Q: What surface does the binder cover on this target, an MBL fold metallo-hydrolase?

A: It covers a patch made mostly of loops, with a helix alongside, where aromatic and aliphatic side chains mix with charged ones.

Q: The target sequence is: MTRELAPGVWLLDVGLIPPLATNAFLLDGREAPDDGSDGPVTLVDTGLWYNRPTLLGELADAGYEATDVDRVCMTHYDLDHVTGLGRLVDAGFEGPVHMGRRDVELVRGEWDPPLLHHKGAFHRVARRLYDFDGVDLRPVDHGDRFAGLTAFHTPGHNHGHTVFVHEGLSVACLGDLVWEQDGRLTPPFWLDSYEMRAIHESIRRFDREAPEFEVAAVAHGTPFVSGGRGAVRGLVDAL

The starting design, a 73-residue minibinder, is: SEEADLRFLLGQMAVIIRASRDPEIFKLARNFLVVARKAVADRPESKPSEVRAIEASIRFNDREYEKKFPGRR

This is the structural model for those sequences.
């Protein structure tokens, strides 16, 4: 169910049948007032390897092919966000893939999450099943700027969870820092997260540091097409 | 609500399980569900119905595995 939320900001419904939808977002920086010349098309997250609708189908409905995508940004390493990348690569995507440093280190085996933590146990097995083999995987740190994006390190759901904000397009791709439920932002579910206290701290930090933006591009739920910055502030006030 | 959030998570797992033809995905899913069952059961504020929902998901995983890989136990 591809939808243009704002000029150059596309919702790709690459999850499962509603209400189980997972959202990815195509950002076309050519629609920003100060268009960057170096690869303006960014895909944020890729959904699950077995998507319906398919990632390529949703891209095509927006008018894009895999070869039009200059880079991928992953908000975090969970299978419903990263495993659709294989389809994109098979269809001709050759650009870099950016992901928060701690999640890059996780997938590369450079640190091990707690085996007795439910998400840690999952990640220890999942990284043997999907590891970005053959991909130009690049770590991202807090405050990094590229392609019109600013990265915000927002740990708690995952240790390397990252929000990407495109100021020119007025959109924040929030990943699983928050979910949307019934017209409001909420923290994500505790069982699907490493540490809820860290998530709350990350939401507050993001609220302090983030620029203005209209679109709140959530991975789960209905994106805000306007007033997204205020919705984050509203969540902070409710925490 | 926590019940709605749990239903969402278990629904995602169910679709992954139903779609998968990889026996390792079933083992991964089962391990996650078993650890999740313990985490939920250990919380004083959790409801017995939440533990039962996870247990039903484990049984679904086991039935799909047996259906897709009969005799492999």
């Amino acid at each position: 169910m591809t939808r243009e939320l704002a000029p150059g900001v596309w919702l790709l419904d690459v999850g499962l049948i509603p209400p189980l939808a997972t959202n990815a977002f195509l950002l076309d920086g050519r629609e920003a007032p100060d268009d960057g010349s170096d690869g303006p098309v960014t895909l944020v997250d890729t959904g699950l390897w077995y998507n319906r609708p398919t990632l390529l189908g949703e891209l095509a409905d927006a008018g894009y092919e895999a070869t039009d995508v200059d880079r991928v940004c992953m908000t975090h390493y969970d299978l419903d966000h990263v495993t659709g990348l294989g389809r994109l690569v098979d269809a001709g995507f050759e650009g870099p893939v950016h992901m928060g440093r701690r999640d890059v280190e996780l997938v590369r085996g450079e640190w091990d999450p707690p085996l007795l933590h439910h998400k840690g146990a999952f990640h220890r097995v999942a990284r043997r099943l999907y590891d970005f083999d053959g991909v130009d995987l690049r770590p991202v740190d807090h405050g990094d700027r590229f392609a019109g994006l600013t990265a915000f390190h927002t740990p708690g759901h995952n240790h390397g969870h990252t929000v990407f904000v495109h100021e020119g397009l007025s959109v924040a791709c929030l990943g699983d820092l928050v979910w949307e439920q019934d017209g409001r932002l909420t923290p994500p579910f505790w069982l699907d997260s490493y540490e809820m206290r860290a998530i709350h701290e990350s939401i507050r930090r993001f609220d302090r540091e983030a620029p203005e933006f209209e679109v709140a591009a959530v991975a789960h739920g209905t994106p805000f097409v306007s007033g997204g910055r205020g919705a984050v502030r509203g969540l902070v006030d409710a925490l | 609500s926590e019940e709605a959030d749990l239903r969402f998570l278990l629904g995602q797992m169910a679709v992954i399980i139903r779609a998968s033809r990889d026996p390792e995905i079933f083992k991964l899913a089962r391990n996650f569900l078993v650890v999740a069952r313990k985490a939920v059961a250990d919380r004083p504020e959790s409801k017995p119905s939440e533990v039962r929902a996870i247990e039903a998901s484990i049984r679904f995983n086991d039935r799909e595995y047996e259906k897709k890989f009969p005799g492999r136990r």

How much of what follows is measured?

A: None of it: the structures and effects on binding, however reasonable they look, are only predictions.

Q: The first trial is F32L, in the binder's second helix. How does it fare?

A: It scores below the starting design. Binder Phe32 rests against target Phe122, and leucine keeps that partner. The smaller side chain may cover the ring less well than another ring does.

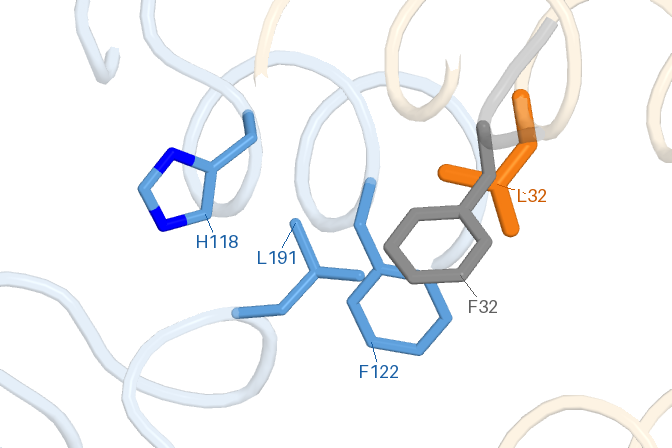
F32L with target His118, Phe122 and Leu191, showing the old side chain in gray, the new in orange and target residues in blue. Dashes in these pictures mark polar contacts in a single prediction; the text goes by what most predictions agree on, which may be fewer bonds.

Q: What about F8W/S20W/F32E?

A: This also scores below the start. In the first helix, Trp8 keeps phenylalanine's contacts with target Leu20, Trp179 and His220 and hydrogen-bonds to the Pro19 backbone. The binder's loop residue Trp20 reaches target Leu129, where serine had no steady partner. Glu32 puts a charge against nonpolar target Ala121 and Phe122, a plausible cost, though no substitution is isolated.

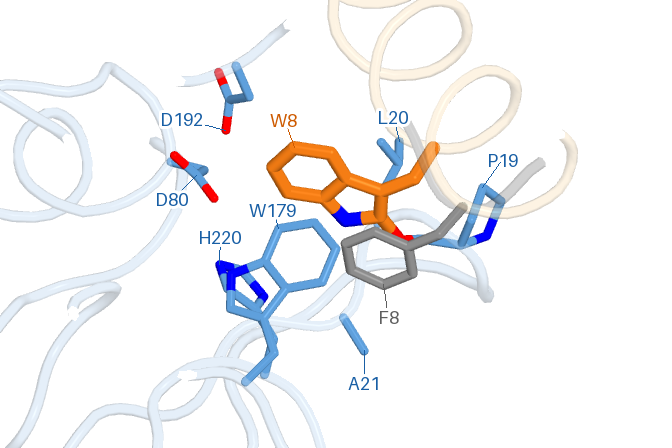
F8W with target Pro19, Leu20, Trp179 and His220.

Q: How does D5L/I25Y/R43V do?

A: It scores below the start. Originally, binder Asp5 lies against target Trp179 and Phe189, Ile25 grazes target Leu129, and Arg43 leans on target Trp190. The variant cannot be placed reliably, so its contacts offer no explanation.

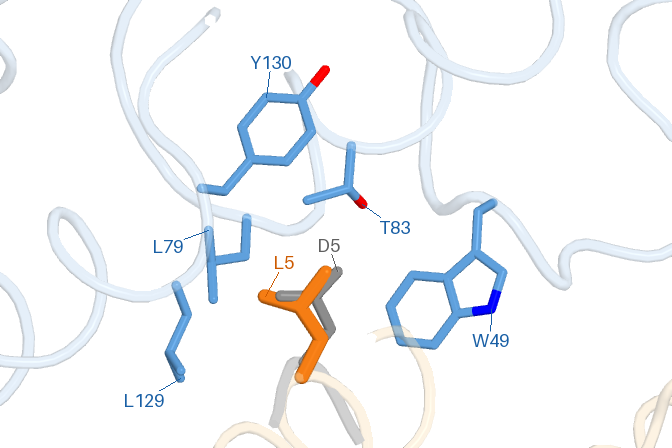
D5L near target Trp49, Leu79 and Leu129, with the old binder laid onto the new pose.

Q: And E2W/I16V/A39M?

A: That scores far below the start. Binder Glu2, Ile16 and Ala39 originally touch target Phe189, Leu48 and Trp190, respectively. The new pose is again uncertain, and the loss cannot be assigned to any one substitution.

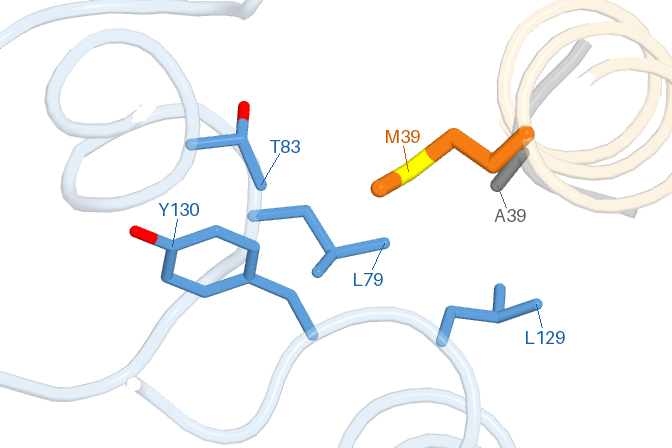
A39M near target Leu79, Leu129 and Tyr130, with the old binder laid onto the new pose.

Q: What does R43F do, in the loop after the second helix?

A: It scores below the start. Both arginine and phenylalanine lie against target Trp190. A positive charge can interact favorably with a tryptophan ring, which may be what phenylalanine gives up.

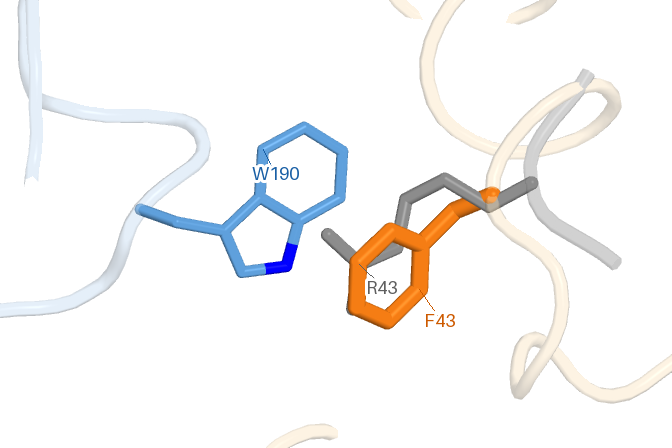
R43F beside target Trp190.

Q: How about F8R, in the first helix?

A: It scores far above the start and becomes the running best. Binder Phe8 sat among target Pro19, Leu20, Trp179 and His220. Arginine still touches Pro19 and Leu20, but also forms salt bridges with target Asp80 and Asp192 and a hydrogen bond to His220. Its long stem apparently preserves packing while its charged tip satisfies acidic groups that phenylalanine cannot. Along the same helix, binder Leu9 now meets target Phe122, and binder Met13 and Ile16 meet target Val125.

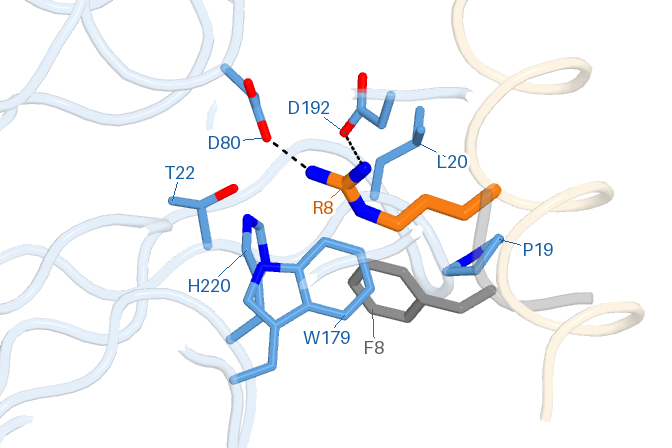
F8R with target Pro19, Leu20, Asp80, Asp192 and His220.

Q: With Arg8 carried forward, what comes of E24M?

A: The design scores far below the running best. Glu24, in the binder's second helix, lies against target Arg128, whereas methionine finds no lasting partner. The new first-helix contacts with target Phe122 and Val125 also disappear, suggesting that Glu24 helps seat the binder against the target helix.

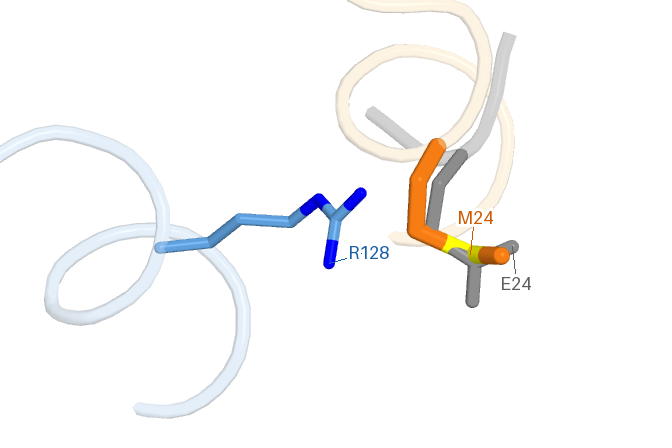
E24M beside target Arg128.

Q: Where does R8F/Q12K/F32Y land?

A: It scores far below the running best. Restoring Phe8 removes arginine's salt bridges, although Lys12, replacing a glutamine that touched target Phe122, now pairs with target Asp80 and Asp192. Tyr32 keeps target His118 but trades Ala121 and Phe122 for Lys119. Losing Arg8 probably matters, given the previous change at that position, but the other effects cannot be separated.

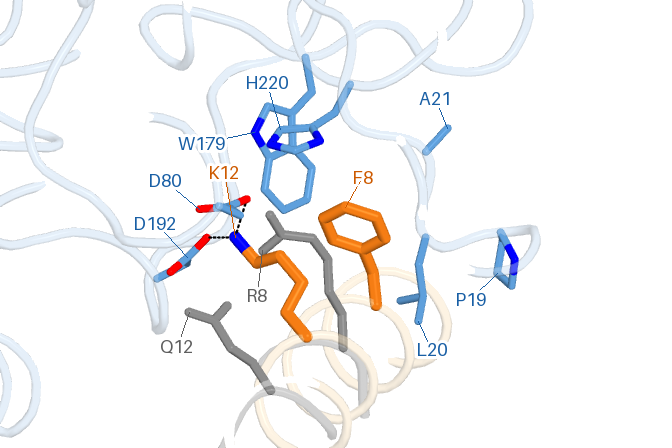
R8F/Q12K with target Asp80, Trp179, Asp192 and His220.

Q: What happens with A39E, in the second helix?

A: It scores far below the running best. Glutamate keeps alanine's contact with target Trp190 and adds hydrogen bonds to the side chain and backbone of target His118. However, binder Asp5 loses target Trp179, and binder Leu9 and Met13 lose target Phe122. Accommodating the larger side chain seems to cost more elsewhere than it gains locally.

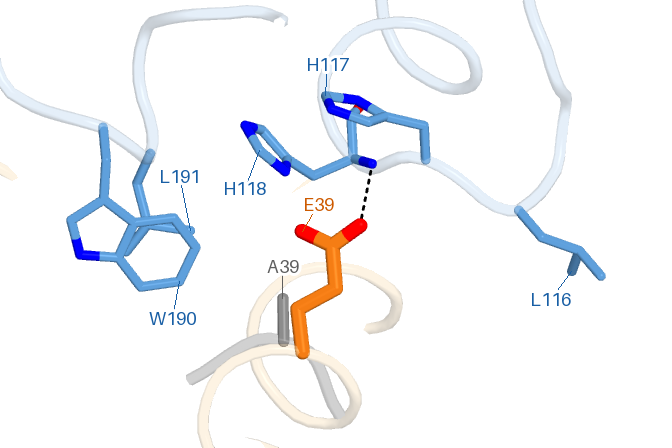
A39E with target His118, Trp190 and Leu191.

Q: And L6Y/F32I/R43Y?

A: This trial, too, scores far below the running best. Tyr6 keeps target Phe189 and adds Leu191, while Tyr43 stays on target Trp190. Ile32 retains target Phe122 but exchanges His118 and Ala121 for Val125. Binder Glu2, Asp5 and Leu9 all lose contacts, so the first helix may sit less well, though the responsible substitution is unclear.

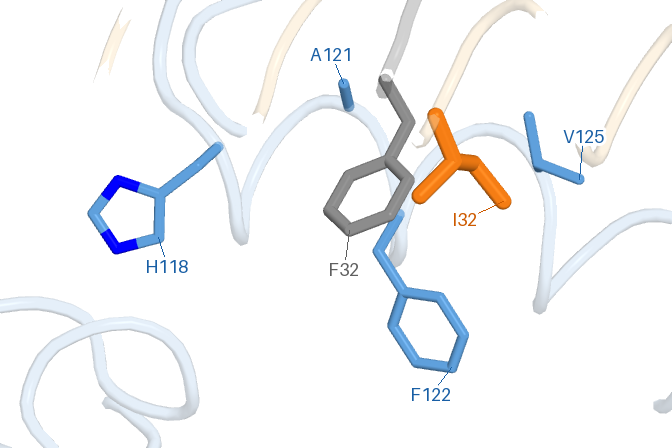
F32I with target His118, Ala121, Phe122 and Val125.

Q: How does D5G/R8L/I16Q compare?

A: It scores far below the running best. Gly5 only brushes target Trp179 and Phe189, where aspartate packed. Leu8 touches target Leu20, Trp179 and His220 but cannot form salt bridges. Gln16 gives up isoleucine's packing against target Val125 and Leu129. Any of these losses could contribute, as could glycine's tendency to destabilize helices.

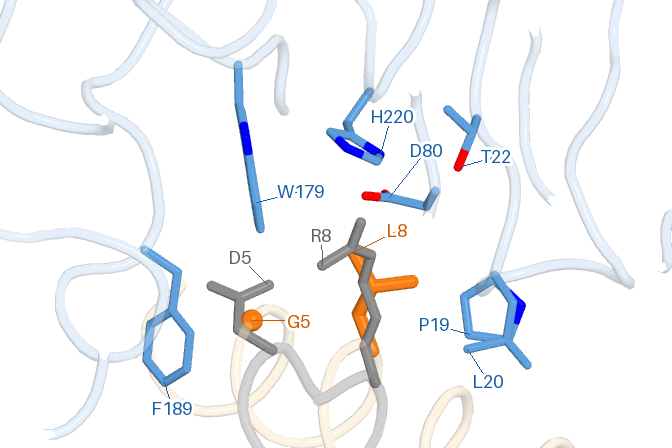
R8L/D5G with target Leu20, Asp80, Trp179, Phe189 and His220.

Q: What about I25F, in the second helix?

A: It scores below the running best. Binder Ile25 touches target Arg128 and Leu129, while phenylalanine touches Val125 and Leu129. Binder Met13 and Ile16 both lose target Val125, so the ring may be displacing its own neighbors.

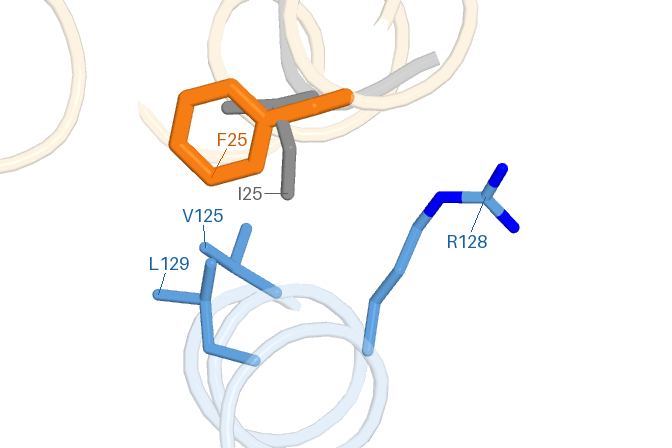
I25F with target Val125, Arg128 and Leu129.

Q: What is the result for E24I?

A: It scores far below the running best. Isoleucine loses target Arg128 and merely skims Leu129. The same first-helix contacts vanish as with methionine, strengthening the inference that a hydrophobic residue cannot replace glutamate beside this positive charge.

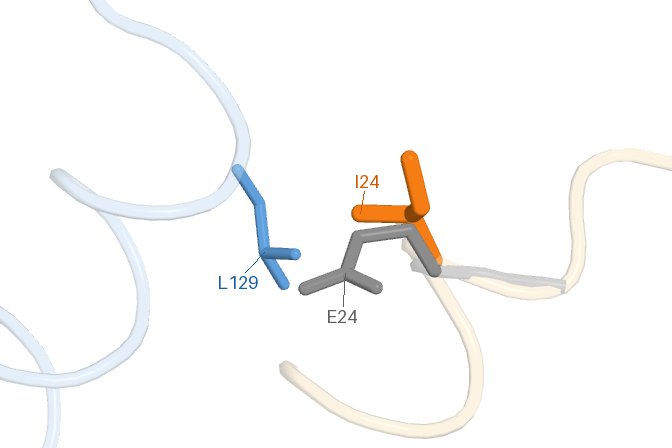
E24I near target Leu129, with the old binder laid onto the new pose.

Q: And I25Y on its own?

A: That scores far below the running best. Tyrosine leaves target Arg128 and Leu129 for Trp49, and the binder shifts, with its Leu9 and Met13 losing target Phe122. Together with I25F, this suggests that an aromatic ring fits poorly at position 25.

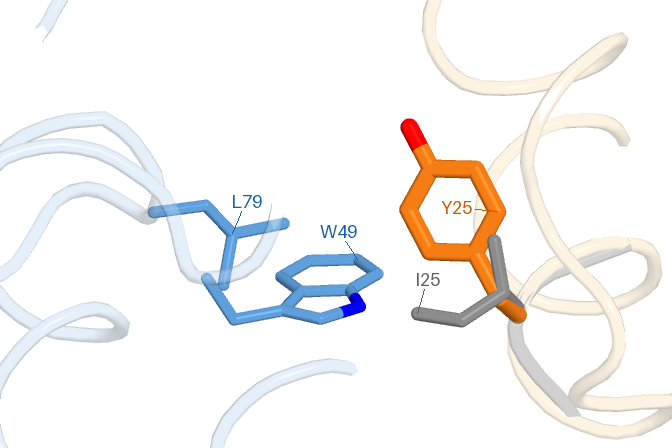
I25Y near target Trp49 and Leu79, with the old binder laid onto the new pose.

Q: How does I16V fare alone?

A: It scores above the running best and is carried forward with Arg8. Valine, one carbon smaller, keeps target Leu129 and releases Val125, while neighboring binder Val15 gains target Trp49. The trim may let this end of the first helix settle better. The same substitution was part of E2W/I16V/A39M, a reminder that a group's result need not apply to each member.

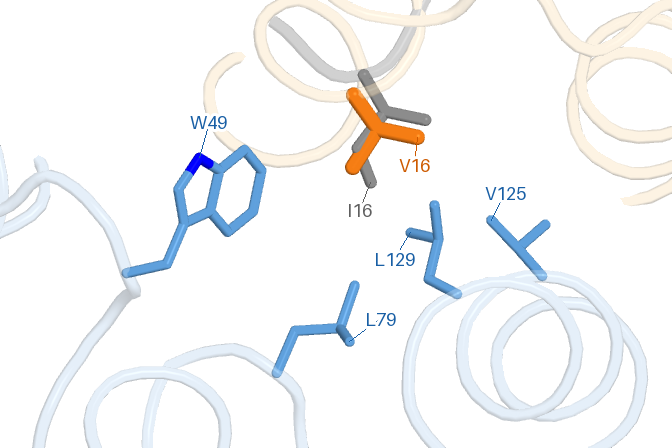
I16V with target Trp49, Leu79, Val125 and Leu129.

Q: What does Q12G/M13L/E24D do?

A: It scores far below the new running best. Gly12 loses glutamine's contacts with target Asp80 and Phe122, and Leu13 hardly reaches target Phe122 and Val125, which methionine covered. Asp24 forms a salt bridge with target Arg128, but the thinner packing along the first helix plausibly outweighs it.

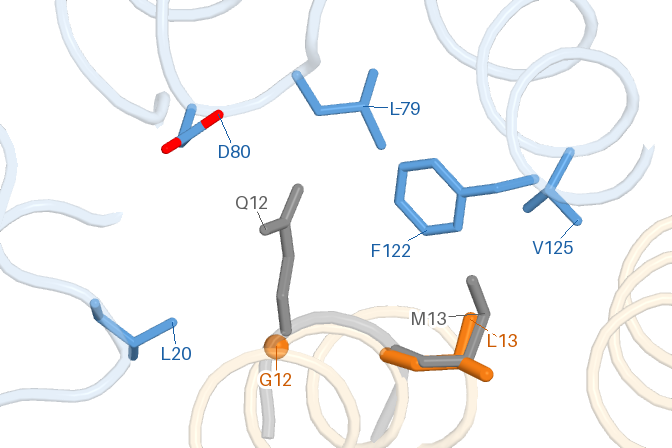
Q12G/M13L with target Leu20, Asp80, Phe122 and Val125.

Q: And D5P/Q12K/V34L?

A: This scores above the running best, and all three substitutions are kept. Lys12 retains glutamine's contacts, adds target Leu20, and forms salt bridges with target Asp78, Asp80 and Asp192. Unlike in the earlier Q12K trial, Arg8 is present too, a helical turn away. Pro5 keeps target Trp179 and Phe189 near the start of the binder helix, where proline is more easily tolerated. Neither valine nor leucine at position 34 has a steady target contact. Binder Glu2 also gains a hydrogen bond to target Trp190, and Leu9 reaches target Asp192. The added charge pairing is a plausible explanation, but no variant isolates it.

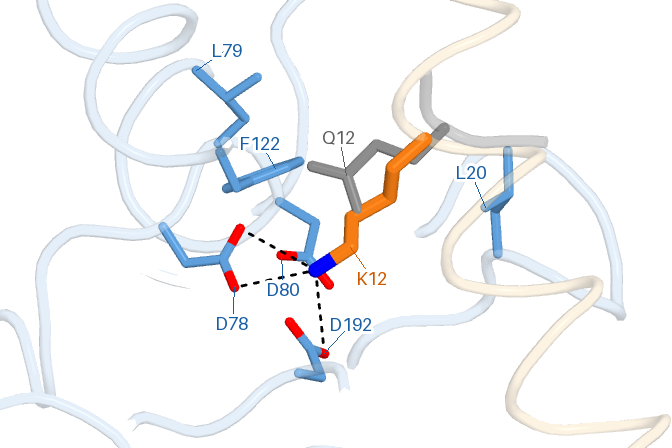
Q12K with target Asp78, Asp80, Phe122 and Asp192.

Q: How about L6R/A19L/A29Q?

A: It scores below the running best. Arg6 stays on target Phe189, while binder Leu19 and Gln29 press against target Trp49 and Val125, which the alanines only grazed. Meanwhile, binder Leu9 loses target Phe122 and Asp192, and Lys12 loses target Leu20. The added bulk may loosen the middle of the interface.

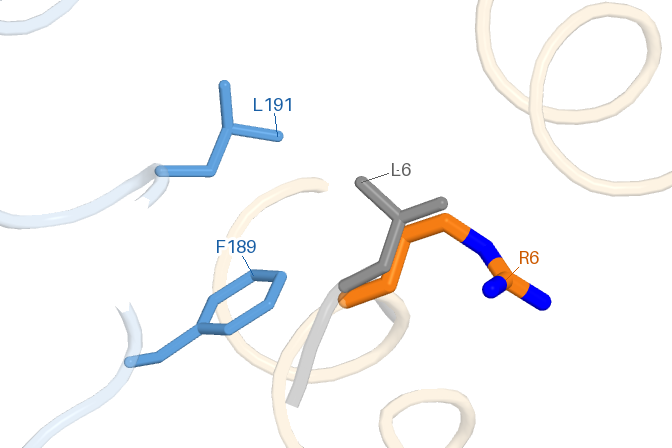
L6R with target Phe189 and Leu191.

Q: Which design is best overall?

A: The one carrying D5P/F8R/Q12K/I16V/V34L, which scores far above the start and has a confidently predicted interface.

Its sequence is: SEEAPLRRLLGKMAVVIRASRDPEIFKLARNFLLVARKAVADRPESKPSEVRAIEASIRFNDREYEKKFPGRR

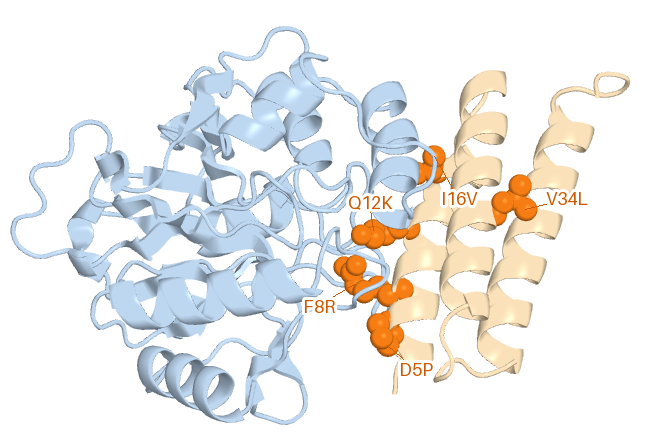
The final complex, with the target in pale blue, the binder in pale orange and side chains that differ from the start as orange spheres.

Q: What does this target want from a binder?

A: The predictions favor long, positively charged side chains facing target Asp78, Asp80 and Asp192. Binder Arg8 has the clearest support, and Lys12 joins it in the best design. There both pair with target Asp80, lysine also takes Asp78 and Asp192, and arginine hydrogen-bonds to target Thr22, His220 and nearby backbone.

Around those charges, they favor nonpolar packing: binder Leu9, Met13 and Phe32 against target Phe122, a compact Val16 against target Leu129, and Leu6 against target Phe189. Toward the edges, they favor keeping binder Glu24 and Ile25 beside target Arg128, and a small Ala39 with Arg43 beside target Trp190.

They disfavor hydrophobic replacements at binder position 24, aromatic rings at 25 or 43, leucine at 32, glutamate at 39, and giving up Arg8. A new local contact tends not to improve predicted binding when the first helix loses its packing against target Phe122 and Val125.